Side-chain swaps in a minibinder against bacterial ribonuclease P protein

The starting design was a 69-residue, four-helix minibinder, modelled with its third and fourth helices lying against a helix and neighboring strands of the bacterial ribonuclease P protein component. All structures and outcomes described here were computed predictions, and none was tested by experiment.

Target sequence: MPRRARLGRGTELTACWEEGRKLRTPSLDLAWRANQAGHPRLGIVVPRFQQTAVARNRLRRRLREVLRRGPLHTLPPVDLVVRAKRTAYAASFAVLRAELTEATARIA

Starting binder sequence: MSDEEFKRYARKMARYLRQGGKYPEELKRLIREARAEGLDLVPALFQLMDMGISLKALKFLDRIAAEAQ

This is the structural model for those sequences.
């Protein structure tokens, strides 16, 4: 995912979360708001939920790849934060892709 | 780092943050210790937000964390 398409500061993520509109899926909680950057900016939050660092990094990478392959190209200029639920660790790549594709279509 | 350790660090940070920045050097030391144990700042910010820490206090923590590097 390109560097400019990433939210840069943790407090940008938390501000988007607190002030943005919420969407929920079985595996994910999302928050979004319009931005002035002219392109989507994405943040990914993967809580530990007693998982290993390897599992956590794998889930983060999978979410990043799903976003890169589709939603990044179709979203309007919004900040979007994707926060994994515990169930996201057990979700397949296809499930995560379906959930994110459907949820982000509601934003567009 | 275990969920229990993570939450323990978050509670310690919350105590300092609720004191309005009175102990910034102590908070820096806590952040350095937590990072050495594997704490990631963004999940910590979200945990603190879930615990009711204000956005202003989270911005202060973020500034202190940058100074602790």

At the center, the binder's Phe46 sat among target residues Leu13, Thr14, Trp17, Val45 and Arg83. Binder residues Leu45, Met49, Leu55, Leu58 and Lys59 lined the target helix running from Gly10 to Glu18. Around this patch, the binder's Asp40, Asp50 and Asp62 formed salt bridges with target Arg56, Arg83 and Arg9, respectively, while its Asp3 and Phe6 met the target loop carrying Arg48 and Gln50. Each candidate was made from the best design so far, called the incumbent, and compared with it.

The first candidate had tyrosine in place of Phe6, leucine in place of Phe46 and glycine in place of Leu55. Phe6 had rested on target Arg48, Phe46 had filled the central pocket, and Leu55 had covered target Thr14, Ala15 and Glu18. It scored below the starting design and could not be placed reliably on the target. Lost nonpolar surface or a helix loosened by glycine may explain this, though no swap could be singled out.

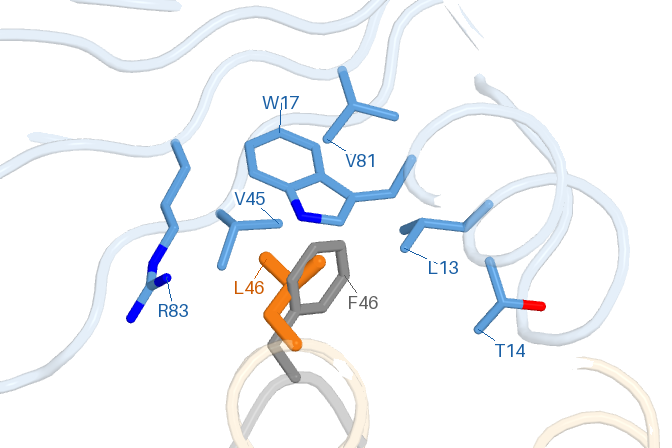
Leucine in place of binder Phe46, with the old side chain gray, the new one orange and target residues, including Leu13, Trp17 and Val45, blue. Throughout, dashed lines are the polar contacts of just the one model drawn; some don't hold up in repeat predictions, and the text doesn't count them.

The next candidate carried leucine in place of Asp3, leucine in place of Pro43 and glutamate in place of Leu55. Asp3 had hydrogen-bonded to the backbone of target Gln50, Pro43 had grazed target Arg56, and Leu55 had lain on the target helix. The combination was predicted to be deleterious. Its binding geometry was uncertain, but leucine's side chain cannot hydrogen-bond, and the new glutamate may have been repelled by target Glu18.

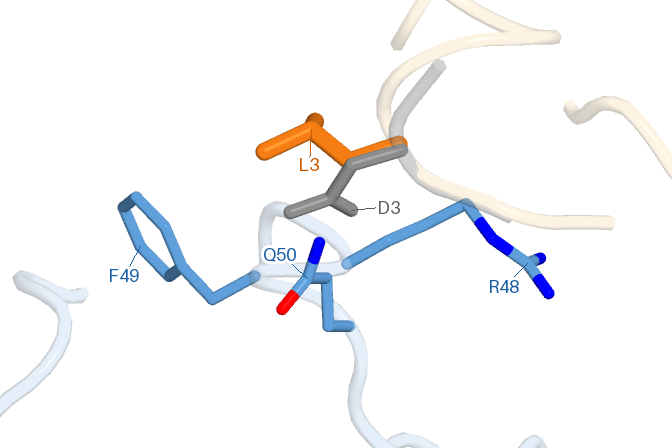
Leucine in place of binder Asp3, overlaid on the earlier pose beside target Arg48, Phe49 and Gln50.

Glutamate was then tried in place of Arg29, a second-helix residue with no consistent target contact. The swap was predicted to be neutral and was not kept. The glutamate found no steady partner either, which probably explains why reversing the charge mattered so little.

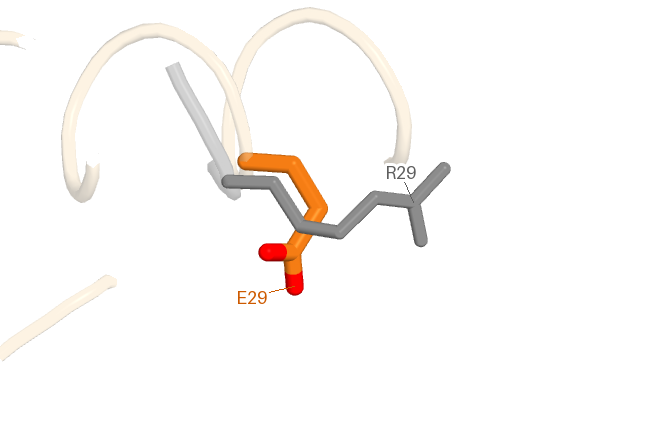
Glutamate in place of binder Arg29, with no target residue near enough to draw.

Asparagine in place of Asp50 altered the residue paired with target Arg83. This candidate was inferior by the score, and the prediction settled on no clear arrangement. Asparagine is about the size of aspartate but uncharged, so the salt bridge was the likely loss.

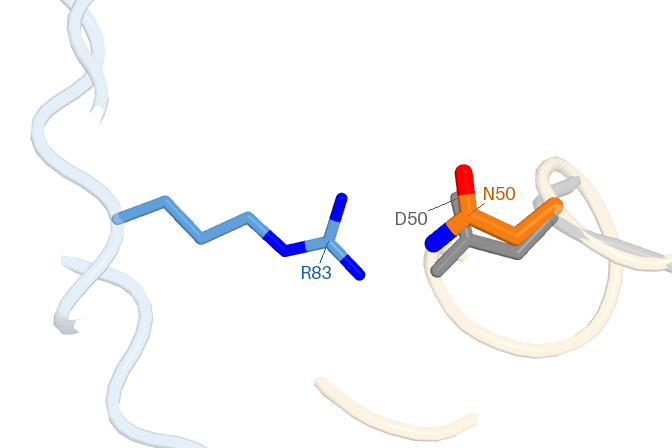
Asparagine in place of binder Asp50, overlaid on the earlier pose beside target Arg83.

Another candidate combined aspartate in place of Met1, which had only brushed target Arg48, with glycine in place of Asp50, the partner of target Arg83. The pair was expected to hurt and gave no dependable placement. This again fitted a need for charge at position 50, although the swap at position 1 may have contributed.

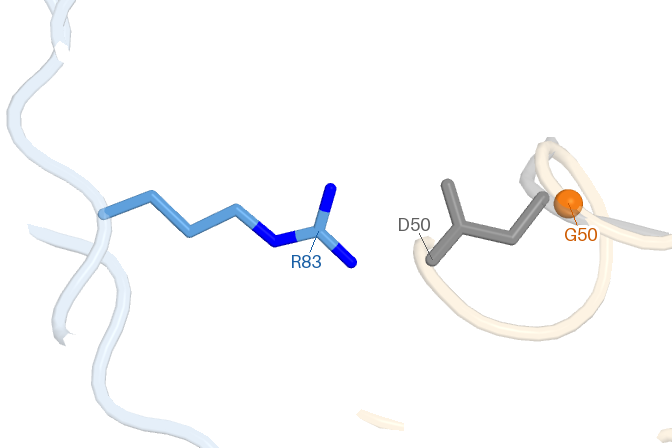
Glycine in place of binder Asp50, overlaid on the earlier pose beside target Arg83.

Tryptophan in place of Phe46 enlarged the ring seated among target Leu13, Thr14, Trp17, Val45 and Arg83. The swap was predicted to weaken binding. New contacts could not be assigned, but the double ring may have been the wrong size or shape for the pocket.

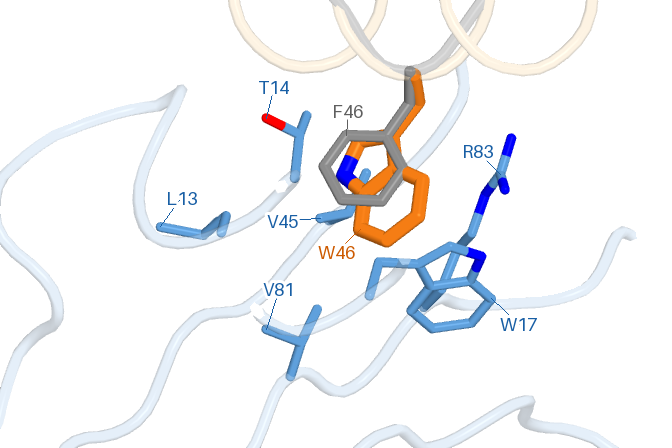
Tryptophan in place of binder Phe46, overlaid on the earlier pose among target Leu13, Trp17, Val45 and Arg83.

Next came leucine in place of Tyr23, serine in place of Asp40 and glutamate in place of Val42. Tyr23 had no regular target partner, Asp40 had paired with target Arg56, and Val42 had lightly touched target Gly10, Leu13 and Val45. The candidate scored below the incumbent, with its position on the target unresolved. Removing a salt bridge and bringing a charge near nonpolar residues were both plausible causes.

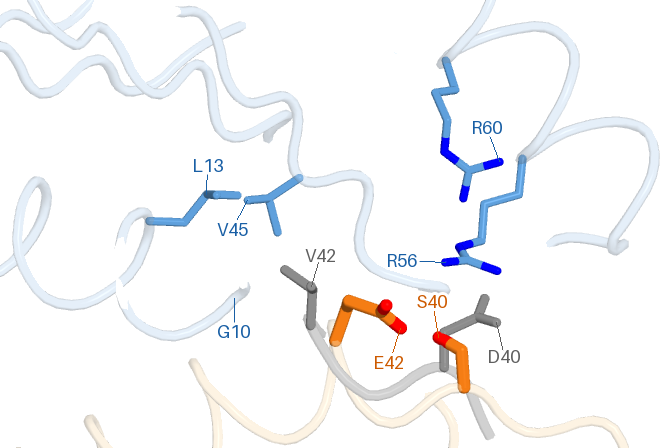
Glutamate in place of binder Val42 and serine in place of Asp40, overlaid on the earlier pose near target Leu13, Val45, Arg56 and Arg60.

Glutamate in place of Asp40 lengthened the acidic side chain facing target Arg56. The swap was predicted to be beneficial, and this candidate became the incumbent. Glu40 formed salt bridges with both Arg56 and Arg60 of the target, presumably because the extra methylene group gave it more reach.

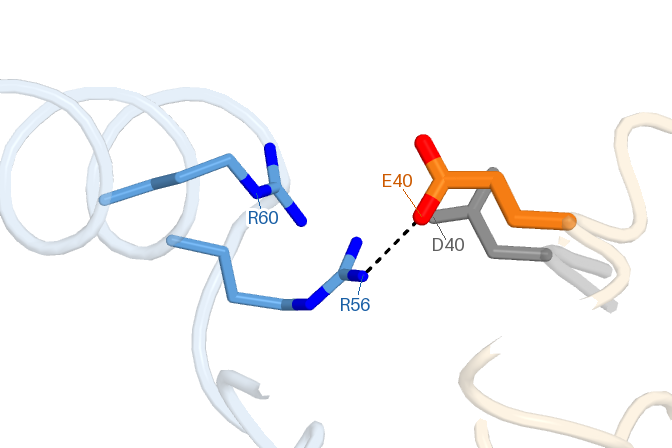
Glutamate in place of binder Asp40, beside target Arg56 and Arg60.

On that background, isoleucine was put in place of Phe46, the occupant of the central pocket. The result scored far below the incumbent and had no trustworthy binding geometry. Isoleucine is nonpolar but short and branched, and it probably could not cover the surface that the flat ring had.

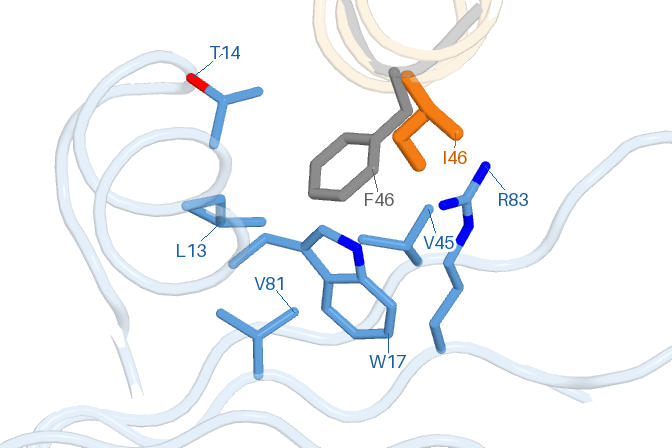
Isoleucine in place of binder Phe46, overlaid on the earlier pose among target Leu13, Trp17, Val45 and Arg83.

Histidine was tried in place of Asp3, which in this incumbent made a salt bridge with target Arg48 as well as its hydrogen bond to the target's Gln50 backbone. The change was expected to hurt. The complex was poorly defined, but a mostly neutral ring would be an unlikely substitute for a carboxylate beside arginine.

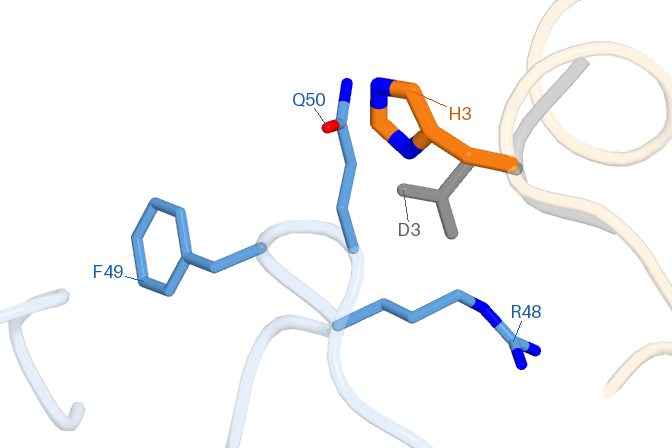
Histidine in place of binder Asp3, beside target Arg48, Phe49 and Gln50.

Methionine in place of Leu45 changed a side chain that lay against target Gly10. This candidate was superior by the score and was carried forward. Met45 touched both Gly10 and Thr11 of the target, suggesting that a longer, flexible nonpolar chain followed this shallow surface more closely.

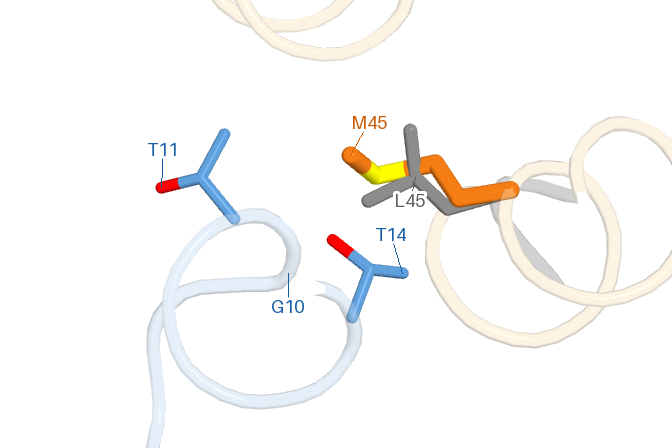
Methionine in place of binder Leu45, beside target Gly10, Thr11 and Thr14.

Glutamine then went in place of Met45, over target Gly10 and Thr11. The swap was predicted to be deleterious. Gln45 still met target Gly10 but no longer Thr11. Since the two side chains are similar in length, methionine's nonpolar character probably mattered along with its reach.

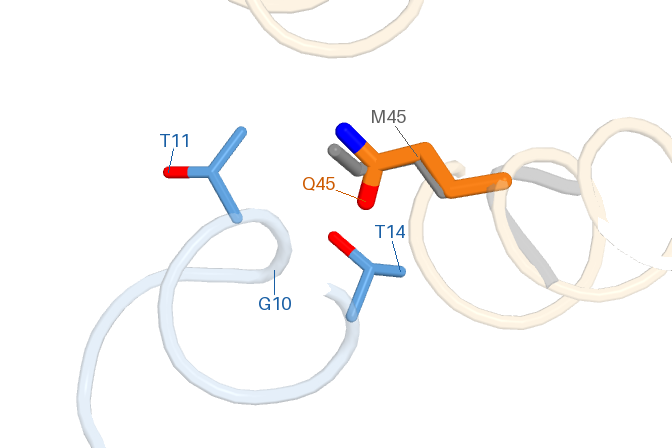
Glutamine in place of binder Met45, beside target Gly10, Thr11 and Thr14.

The following candidate had glutamate in place of both Lys7 and Lys56, neither of which consistently touched the target. It scored far above the incumbent and replaced it. The glutamates made no lasting contacts either. Elsewhere, binder Asp3 gained a hydrogen bond to target Gln50, while binder Glu40 lost its bridge to target Arg56. These shifts did not explain so large a gain. A more negative binder may have suited the arginine-rich target at longer range, but the share of each swap was unknown.

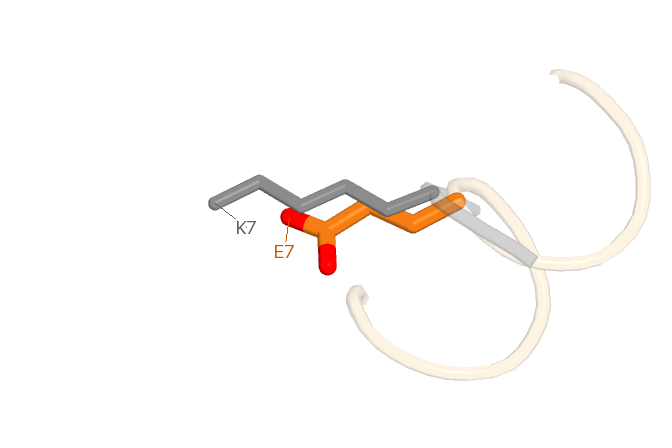
Glutamate in place of binder Lys7, with no target residue near enough to draw.

Lysine was next put in place of Met45, which still lay on target Gly10 and Thr11. This was predicted to weaken binding greatly, and no reliable arrangement emerged. The positive charge was probably costly both to bury and to bring near the target's arginines.

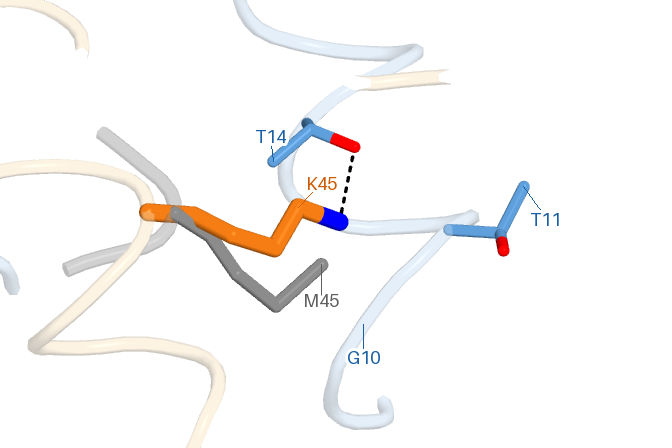
Lysine in place of binder Met45, beside target Gly10, Thr11 and Thr14.

Two swaps in the fourth helix followed, asparagine in place of Leu58 and tyrosine in place of Asp62. Leu58 had leaned on target Thr14, and Asp62 had paired with target Arg9 and touched target Thr11. The candidate was far inferior by the score. Tyr62 lay against target Gly10 and Thr11 and hydrogen-bonded to the Gly10 backbone, but Asn58 had no steady partner. Binder Met45 gained contact with target Thr14, binder Glu40 switched from target Arg60 to Arg56, and binder Asp3 lost its bridge to target Arg48 and a hydrogen bond to target Gln50. The new contacts apparently did not repay the lost packing and charge pairs.

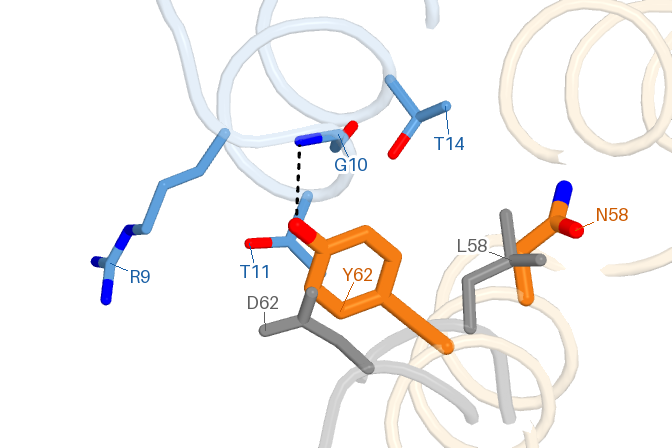
Tyrosine in place of binder Asp62 and asparagine in place of Leu58, beside target Arg9, Gly10, Thr11 and Thr14.

Another candidate had aspartate in place of Glu40, asparagine in place of Pro43 and tyrosine in place of Phe60. Glu40 had paired with target Arg60, while the other two lacked steady target contacts. Together the swaps were expected to help, and all three were kept. Asp40 held the same bridge, Asn43 hydrogen-bonded to the backbone of target Val46, and Tyr60 found no regular partner. The new hydrogen bond was a plausible source of the gain, though it was not tested alone. With only one arginine engaged, glutamate's reach may no longer have been useful.

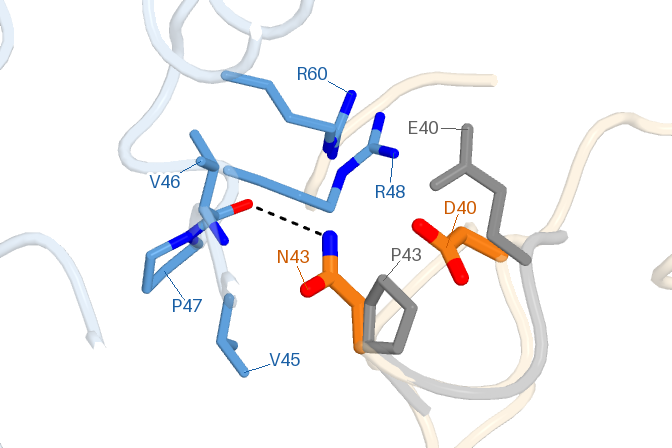
Asparagine in place of binder Pro43 and aspartate in place of Glu40, near target Val46, Arg48 and Arg60.

Isoleucine in place of Phe46 was then tried in this incumbent, where the ring occupied the same pocket. The swap was predicted to be strongly deleterious, again leaving the binder without a clear position. Gains elsewhere apparently could not make up for the central ring.

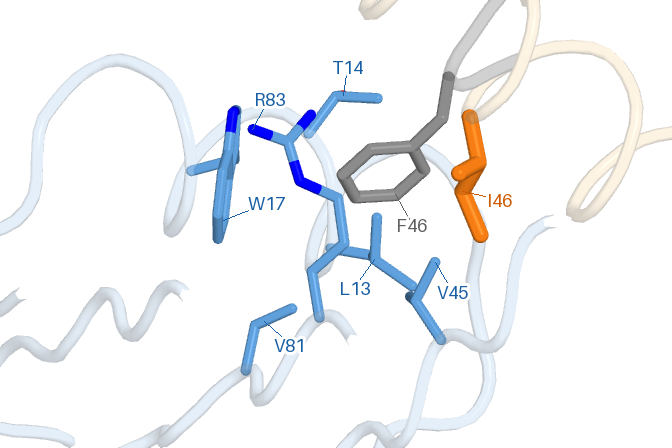
Isoleucine in place of binder Phe46, among target Leu13, Trp17, Val45 and Arg83.

A further candidate carried tyrosine in place of Met1, tyrosine in place of Met45 and asparagine in place of Asp50. The Met1 backbone had hydrogen-bonded to target Arg48, Met45 had covered target Gly10 and Thr11, and Asp50 had paired with target Arg83. It scored far below the incumbent, and its contacts were uncertain. Asn50 had already been unfavorable alone, and a rigid ring at position 45 may have added crowding.

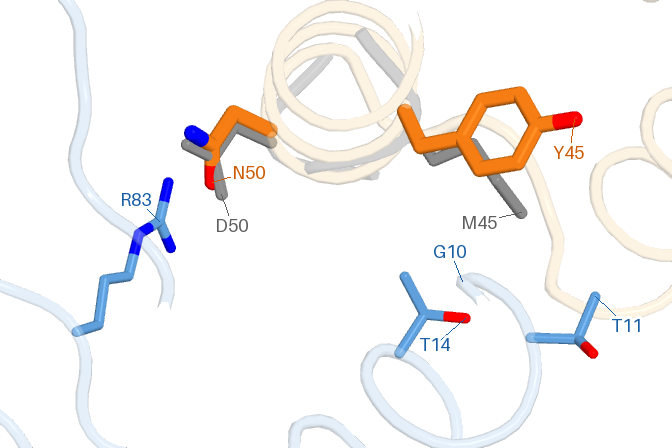
Tyrosine in place of binder Met45 and asparagine in place of Asp50, overlaid on the earlier pose near target Gly10, Thr11 and Arg83.

Arginine in place of Asp3 reversed the charge of the residue that engaged target Arg48 and Gln50. The swap was expected to hurt considerably. Arg3 still touched target Gln50 but made neither the salt bridge nor the backbone hydrogen bond. Binder Phe6 also lost contact with target Arg48, as did binder Met49 with target Glu18. Repulsion between the two arginines was a likely cause.

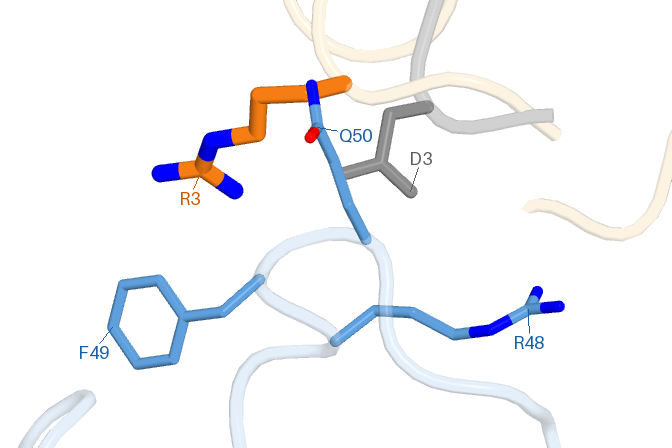
Arginine in place of binder Asp3, beside target Arg48, Phe49 and Gln50.

The best design overall therefore differed from the start by Glu7, Asn43, Met45, Glu56 and Tyr60, with position 40 back at aspartate. It scored far above the starting design, and its interface was predicted with confidence.

Final binder sequence: MSDEEFERYARKMARYLRQGGKYPEELKRLIREARAEGLDLVNAMFQLMDMGISLEALKYLDRIAAEAQ

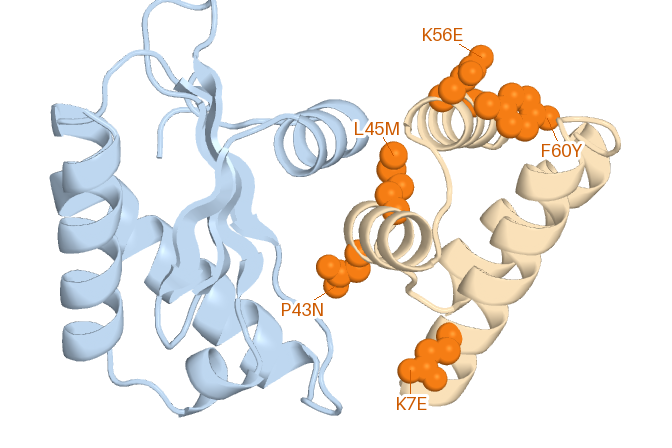
The whole final complex, with the target pale blue, the binder pale orange and the side chains that differ from the start as orange spheres.

Against this target, the predictions favored a closely fitted nonpolar center ringed by acidic side chains. Binder position 46 called for phenylalanine, with tryptophan and especially isoleucine scoring lower. Position 45 preferred flexible, nonpolar methionine over target Gly10 and Thr11. Binder Met49, Leu55 and Leu58 completed the modelled packing, though none was varied alone.

At the rim, the predictions favored aspartate at binder positions 3 and 50, facing target Arg48 and Arg83. The best design also kept acids at positions 40 and 62, facing target Arg60 and Arg9. Combined swaps supported asparagine at position 43, bonded to the target's Val46 backbone, and glutamate at positions 7 and 56, although added negative charge at position 29 made no clear difference. By these predictions, the changes to avoid were reshaping the central ring, putting polar or charged groups into the nonpolar patch, and neutralizing or reversing the acids that met the target's arginines.